User: What is the target?

Reply: It is an HNH endonuclease from Hyphomicrobiales, possibly just one domain of the protein.

User: Here are the starting sequences.

Target: MLTEPEIWKDSRLPGLSVSSWGRVRIEPYQSTMPNGGVRWYIGEPTYGVWTDKPKRFTFLFKRKTYKVHQLVCEAFNGPKPFPKAVVMHDDEDASHNWPSNLIWGTQKENLNYPGFKAQVSERLRGYTLARMQIEA

Minibinder: MSFDEMFEKLEKLAKKQDLKGLKKFLKEVKEMKEEAEKNFDKDDYEDVQRLKELELMIDLTEEAIEILEKAQQ

Predicted complex (target, then binder):
């Protein structure tokens, strides 16, 4: 999969490109130096910065941190299809950001059910209350 | 660390009635929450969902600690 040619596309962020390998790159731009000369700025391609909580690649661009998997999925697979869509990794490895491994999907929302917390709390309480009842 | 992994760790500590372990775990989850808040984007559902998971885990761990501390009084 990483043996195929790397293809670059513009991200939704002006000046930032993403690739078919899951990399990001700042597009070349020109600036005038104090002495009147011209300097070209080009960023080396990178997979981004790995985080562990949660596990994902991120990239700092113009003072905001972006999620590389979101940028790649948007550019190659189309925009977020609905507000709560998240980018899922088909092989469940968050470091693998090539487009064919990225899918727009829904995340499990069982945390939004009030009964879920109560059921879990009751189970945890059962582990400790049995000992308390014996000792009382 | 995923929500499921955190919950398994909390259950093991609660079953062992390991109060010191529960307090250490609570500190670890609070640190995870602080990290999640640093680059929190309220319009990114991934960030919103992760924060909800961590808040729930803190609540559950604090409850387990409270029960065990009362049992030791």
């Amino acid at each position: 999969m990483l043996t195929e040619p790397e293809i670059w596309k513009d991200s939704r962020l002006p000046g930032l490109s993403v690739s078919s390998w899951g990399r990001v790159r700042i597009e070349p731009y020109q600036s005038t130096m104090p002495n009147g000369g011209v300097r070209w700025y080009i960023g080396e391609p990178t997979y981004g910065v790995w985080t562990d909580k949660p596990k994902r690649f991120t990239f700092l661009f113009k003072r905001k941190t972006y999620k590389v998997h979101q940028l790649v999925c948007e550019a190659f697979n189309g925009p977020k299809p609905f507000p709560k869509a998240v980018v899922m990794h088909d092989d469940e490895d968050a470091s693998h950001n090539w487009p064919s491994n990225l899918i727009w999907g829904t995340q499990k929302e069982n945390l939004n059910y009030p009964g879920f917390k109560a059921q879990v709390s009751e189970r945890l309480r059962g582990y400790t209350l049995a000992r308390m009842q014996i000792e009382a | 660390m995923s929500f499921d992994e955190m919950f398994e760790k909390l259950e093991k500590l609660a079953k062992k009635q390991d109060l010191k372990g529960l307090k250490k775990f609570l500190k670890e989850v609070k640190e995870m929450k602080e990290e999640a808040e640093k680059n929190f984007d309220k319009d990114d559902y991934e960030d919103v969902q992760r924060l909800k998971e961590l808040e729930l885990m803190i609540d559950l761990t604090e409850e387990a600690i409270e029960i065990l501390e009362k049992a030791q009084q």

Where is the site?

Reply: It spans the target's loop from Asp52 to Lys55, a patch around His69 and Val86, and a stretch from Gln107 to Met132 whose later part is helical. All structures and binding effects here are computed, not measured.

User: Each step changes the parent, meaning the best binder so far. After R50Y, how well does it bind?

Reply: Probably better than before, so R50Y is kept. The starting design has no reliable pose, whereas Tyr50, in the binder's third helix, rests against target Lys53 and Pro54. An aromatic ring plausibly suits proline and the lysine's carbon chain better than another positive charge does.

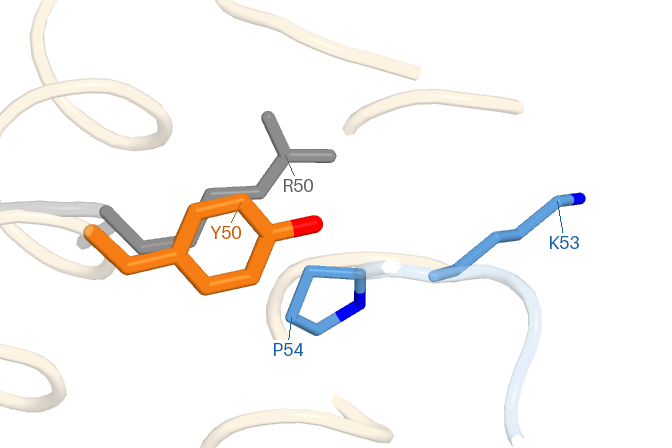
R50Y beside target Lys53 and Pro54, with the old side chain gray, the new one orange and target residues blue. Here and below, any dashes link polar atoms that lie close in one sampled model; the discussion ignores those that don't recur across predictions.

User: Would swapping the parent for E35R/E53Q/A64L improve our hit?

Reply: No, it is predicted to be a lateral change, and the parent stays. Binder position 35 grazes target Lys53 either way, and position 64 still meets target Leu124. Gln53 settles on target Leu111, while binder Gln49 loses target Gln107. Small gains and losses may cancel.

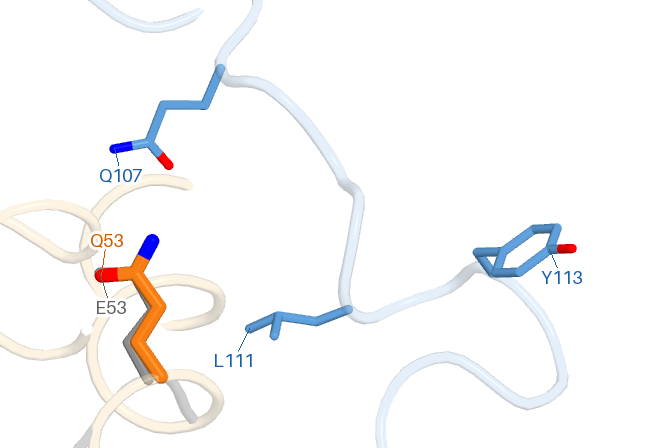
E53Q with target Gln107, Leu111 and Tyr113.

User: How does Q17H/A36F affect the thermodynamic favourability of binding?

Reply: It goes up in the prediction, and both substitutions carry forward. In a binder loop, His17 still lies against target Arg131, but gives up glutamine's hydrogen bonds to that residue and the target Tyr127 backbone for one to the Thr128 backbone. In the second helix, Phe36 reaches target Pro54, where alanine had no lasting contact. Either substitution could be responsible.

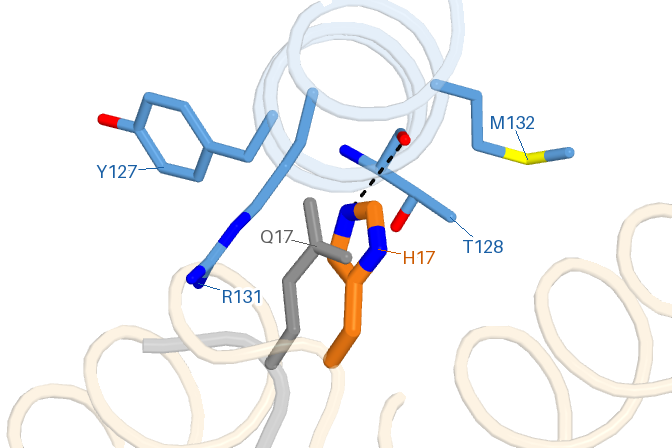
Q17H with target Tyr127, Thr128, Arg131 and Met132.

User: Tell me whether K16R/D41F gains or loses affinity.

Reply: It loses a great deal of predicted affinity and is dropped. No dependable pose remains. Binder Lys16 has no steady partner in the parent, but Asp41 forms a salt bridge with target Lys64. Removing that charge is the likelier cause, though it is not isolated.

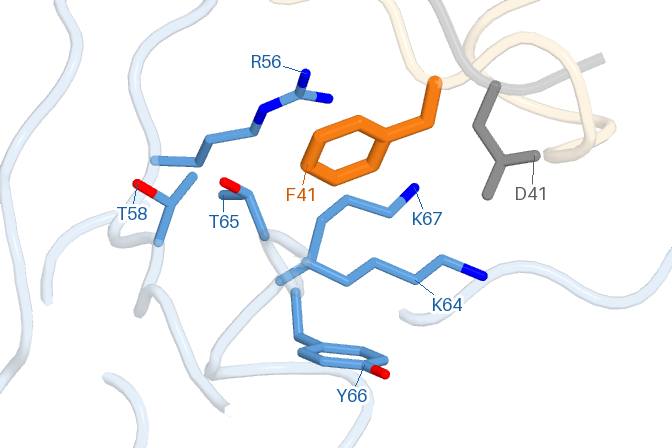
D41F with target Arg56, Lys64 and Lys67.

User: Does S2N/E53Q/A64H weaken the interaction?

Reply: Yes, the modelled interaction is much weaker, so the parent stays. The binder shifts: its position 53 leaves target Leu111, and His64 meets target Tyr127, which loses binder Glu11 and Lys15. Position 2 remains out of contact. The rearrangement cannot be pinned on one substitution.

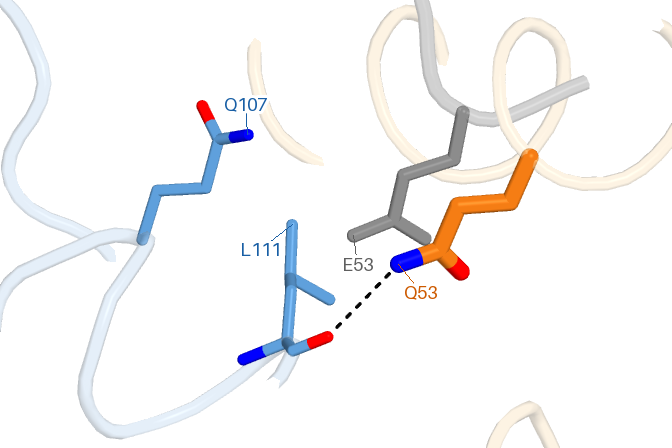
E53Q with target Gln107 and Leu111.

User: After S2N alone, how well does the binder bind?

Reply: Probably about as well as before, and it is not adopted. Neither serine nor asparagine at this loop position holds on to the target. That points to E53Q, A64H or the combination as the trouble in the previous step.

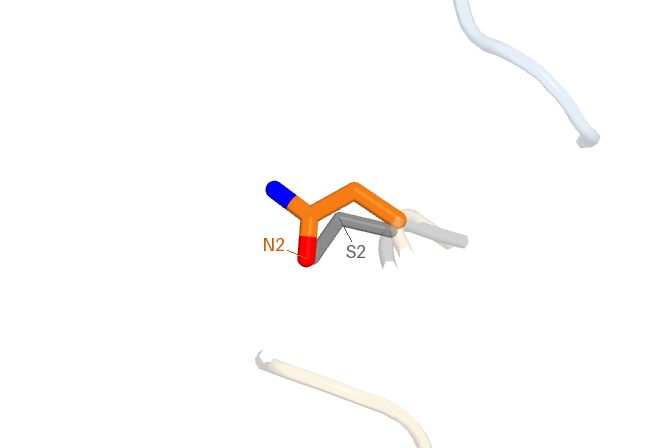
S2N, with no target residue near enough to draw.

User: Would D47E/Q49L/E63T improve on the parent?

Reply: No, it is a large predicted setback, with no trustworthy pose. In the parent's third helix, Asp47 bridges target Arg56 and Lys67, Gln49 leans on target Gln107, and Glu63 hydrogen-bonds to target Ser121. Glutamate keeps aspartate's charge but alters its reach, leucine is nonpolar, and threonine is short. Any of these could matter.

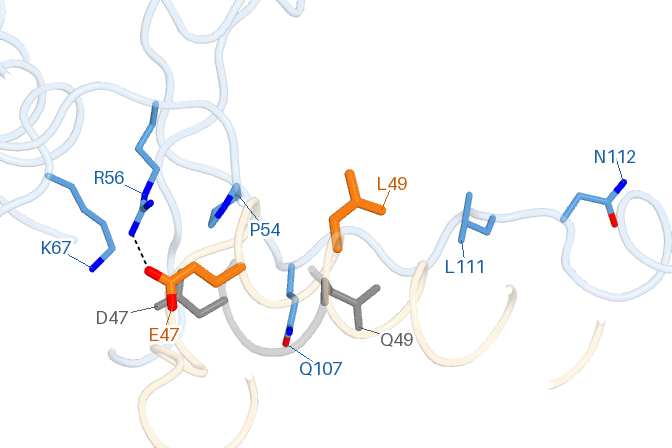
D47E and Q49L with target Arg56, Lys67, Gln107 and Leu111.

User: What does Y45D/A64H/I67D do to the favourability of binding?

Reply: Computed favourability rises, making this the new parent. All three sit in the third helix. Tyr45 only rested against target Lys84, whereas Asp45 forms salt bridges with both Lys80 and Lys84. Asp67 trades isoleucine's contacts with target Arg125 and Thr128 for a salt bridge to Arg125. His64 reaches target Leu124, so histidine is acceptable there in this context. Charge pairing is a plausible explanation, though the three share the credit.

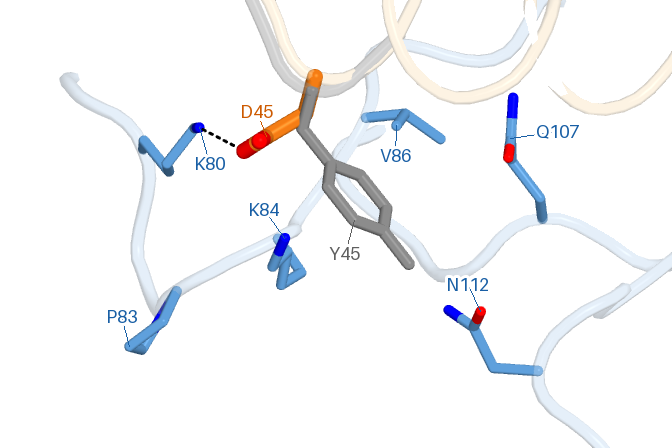
Y45D with target Lys80, Lys84 and Val86.

User: Does H17Y/D45Y/Y50L gain or lose affinity?

Reply: It is expected to lose affinity and is set aside. Binder Tyr45 hydrogen-bonds to target Glu109 but forfeits both lysine salt bridges. Leu50 keeps target Pro54 and loses Lys53. Tyr17 retains histidine's contacts and adds packing on target Tyr127, apparently too little to compensate.

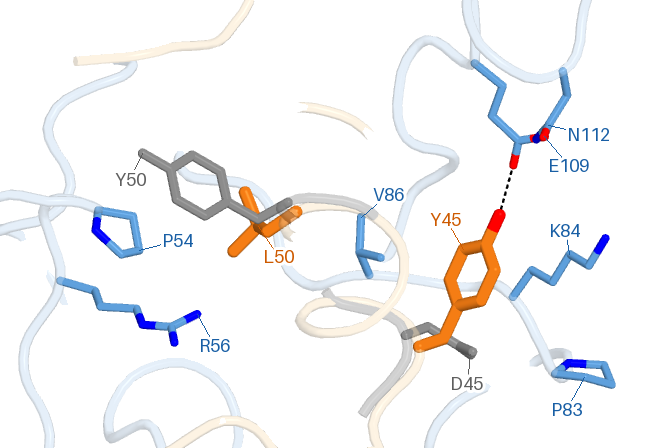
D45Y and Y50L with target Pro54, Lys84 and Glu109.

User: Does L10F/Y50R weaken the interaction?

Reply: Yes, severely in the prediction, so the parent stays. The pose becomes uncertain. Arg50 removes the binder's ring from target Lys53 and Pro54, restoring the residue found in the unsettled starting design. Phe10 may also crowd target Leu124, which the first helix's Leu10 touches in the parent.

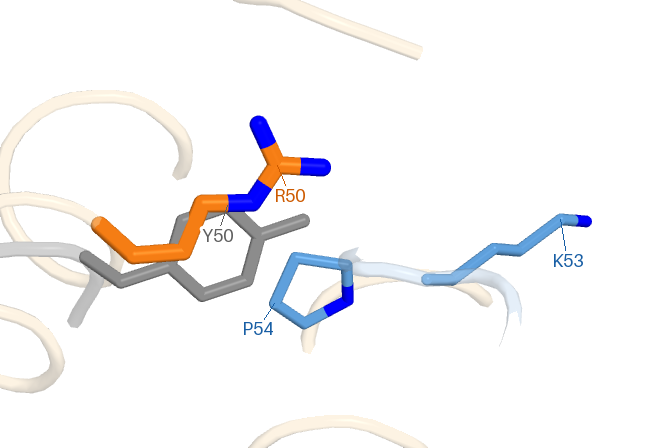
Y50R with target Lys53 and Pro54.

User: After Q49M/E63K/A71M, how well does it bind?

Reply: Probably far less well, and it is discarded. Both binder methionines add contacts: Met49 with target Leu111, and Met71 with target Arg125, Thr128 and Leu129. But Lys63 only brushes target Ser121, losing glutamate's hydrogen bond, and puts positive charge near a basic helix. More packing need not mean a better design.

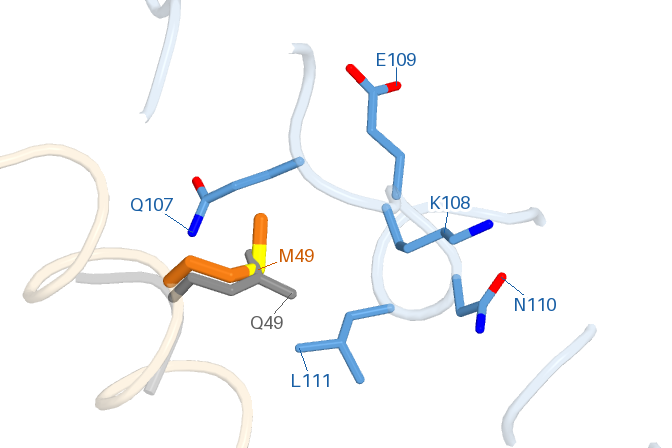
Q49M with target Gln107, Lys108 and Leu111.

User: Would swapping the parent for L60Y/D67T be an improvement?

Reply: No, the prediction is a major setback. Binder Leu60 fits against target Val120 and Ser121. The larger tyrosine lies on target Phe116, Lys117 and Val120, and binder Leu56 loses Lys117. Thr67 touches target Thr128 but lacks the salt bridge to Arg125. Crowding, lost charge or both may be responsible.

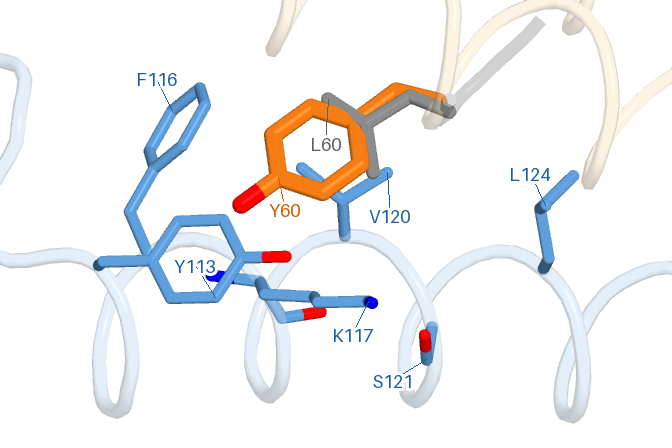
L60Y with target Phe116, Lys117, Val120 and Ser121.

User: How does H17Q/L68Y affect the favourability of binding?

Reply: It goes down in the model, and the parent stands. Binder Gln17 keeps histidine's contacts with the target Tyr127 backbone and Arg131, and position 68 skims target Thr128 either way. These local contacts do not explain the decline. Farther off, binder Glu46 loses its packing on target His69 and its hydrogen bond to the Val87 backbone.

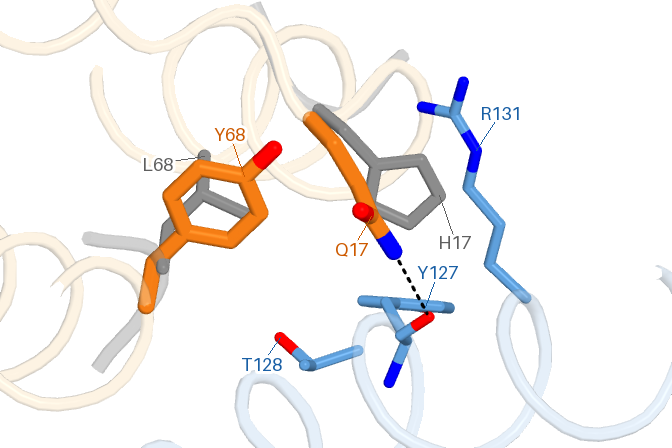
H17Q and L68Y with target Tyr127, Thr128 and Arg131.

User: Tell me whether E46L gains or loses affinity.

Reply: Predicted affinity falls sharply, no reliable pose survives, and Glu46 stays. From the third helix, this glutamate hydrogen-bonds to target His69, Gln70 and the Val87 backbone while lying against His69 and Val86. Leucine offers none of those hydrogen bonds. Since the substitution comes alone, it is good evidence that this polar network anchors the binder.

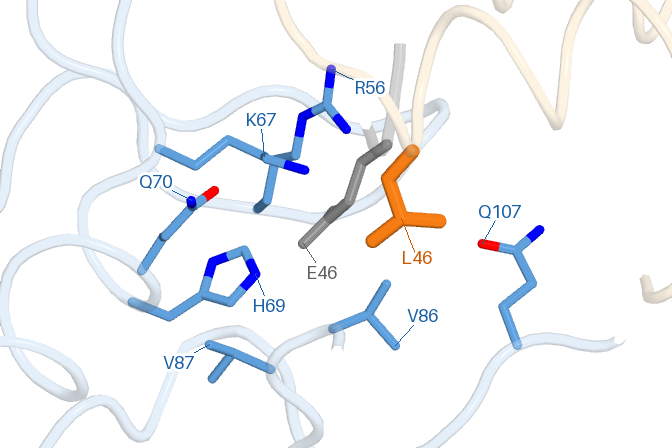
E46L with target His69, Gln70, Val86 and Val87.

User: Does S2N/F7L/F40Y weaken the interaction?

Reply: No, the interaction is predicted to tighten, and all three are kept. In the binder's first helix, Phe7 packed against target Val120, Arg123 and Leu124, while Leu7 merely grazes Val120 and Arg123. Loop positions 2 and 40 have no steady target contact before or after, and binder Asp45 loses its salt bridge with target Lys84. The contacts do not account for the gain.

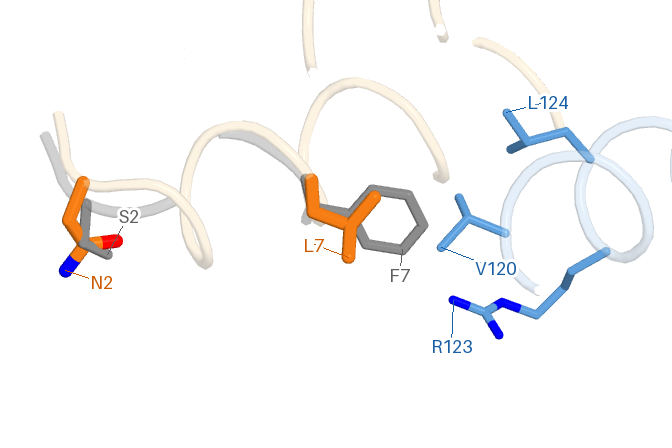
F7L and S2N, with target Val120, Arg123 and Leu124.

User: After L10I/Y50L/D67E, how well does it bind?

Reply: Probably less well, so the parent stays. Binder Ile10 still meets target Leu124, but Leu50 again loses target Lys53. Glu67 touches target Arg125 without forming aspartate's salt bridge, suggesting that length matters as well as charge. Binder Glu46 gains a salt bridge with target Arg56 but loses Val86 and Val87.

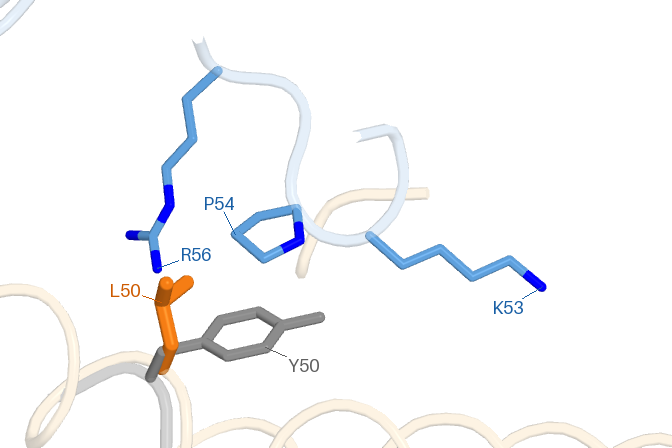
Y50L with target Lys53, Pro54 and Arg56.

User: Which design is best overall?

Reply: It is the one carrying S2N/F7L/Q17H/A36F/F40Y/Y45D/R50Y/A64H/I67D. It is predicted to bind far better than the start, with a well-defined modelled interface.

Its sequence: MNFDEMLEKLEKLAKKHDLKGLKKFLKEVKEMKEEFEKNYDKDDDEDVQYLKELELMIDLTEEHIEDLEKAQQ

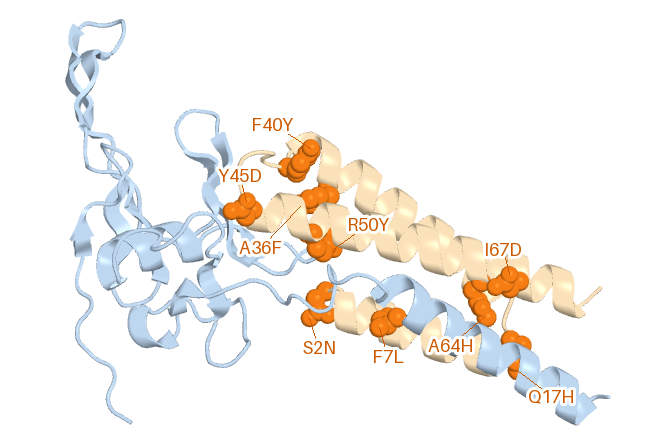
The final complex, with the target pale blue, the binder pale orange and side chains that differ from the start as orange spheres.

User: What does this target want from a binder?

Reply: The predictions favor well-placed acids facing its lysines and arginines: binder Asp41 for target Lys64, Asp45 for Lys80, Asp47 for Arg56 and Lys67, and Asp67 for Arg125. They also favor binder Glu46 for the hydrogen-bond network around target His69, and Glu63 for target Ser121.

For packing, they favor binder Tyr50 and Phe36 over target Pro54, Leu10 and His64 against target Leu124, a modestly sized Leu60 by target Val120, and His17 by target Arg131. Only positions 46 and 50 are shown to matter through single substitutions, so the rest is less certain.

The predictions argue against stripping the binder's interface acids, putting positive charges at its positions 50 or 63, assuming glutamate can replace aspartate, and adding bulk just to make more contact.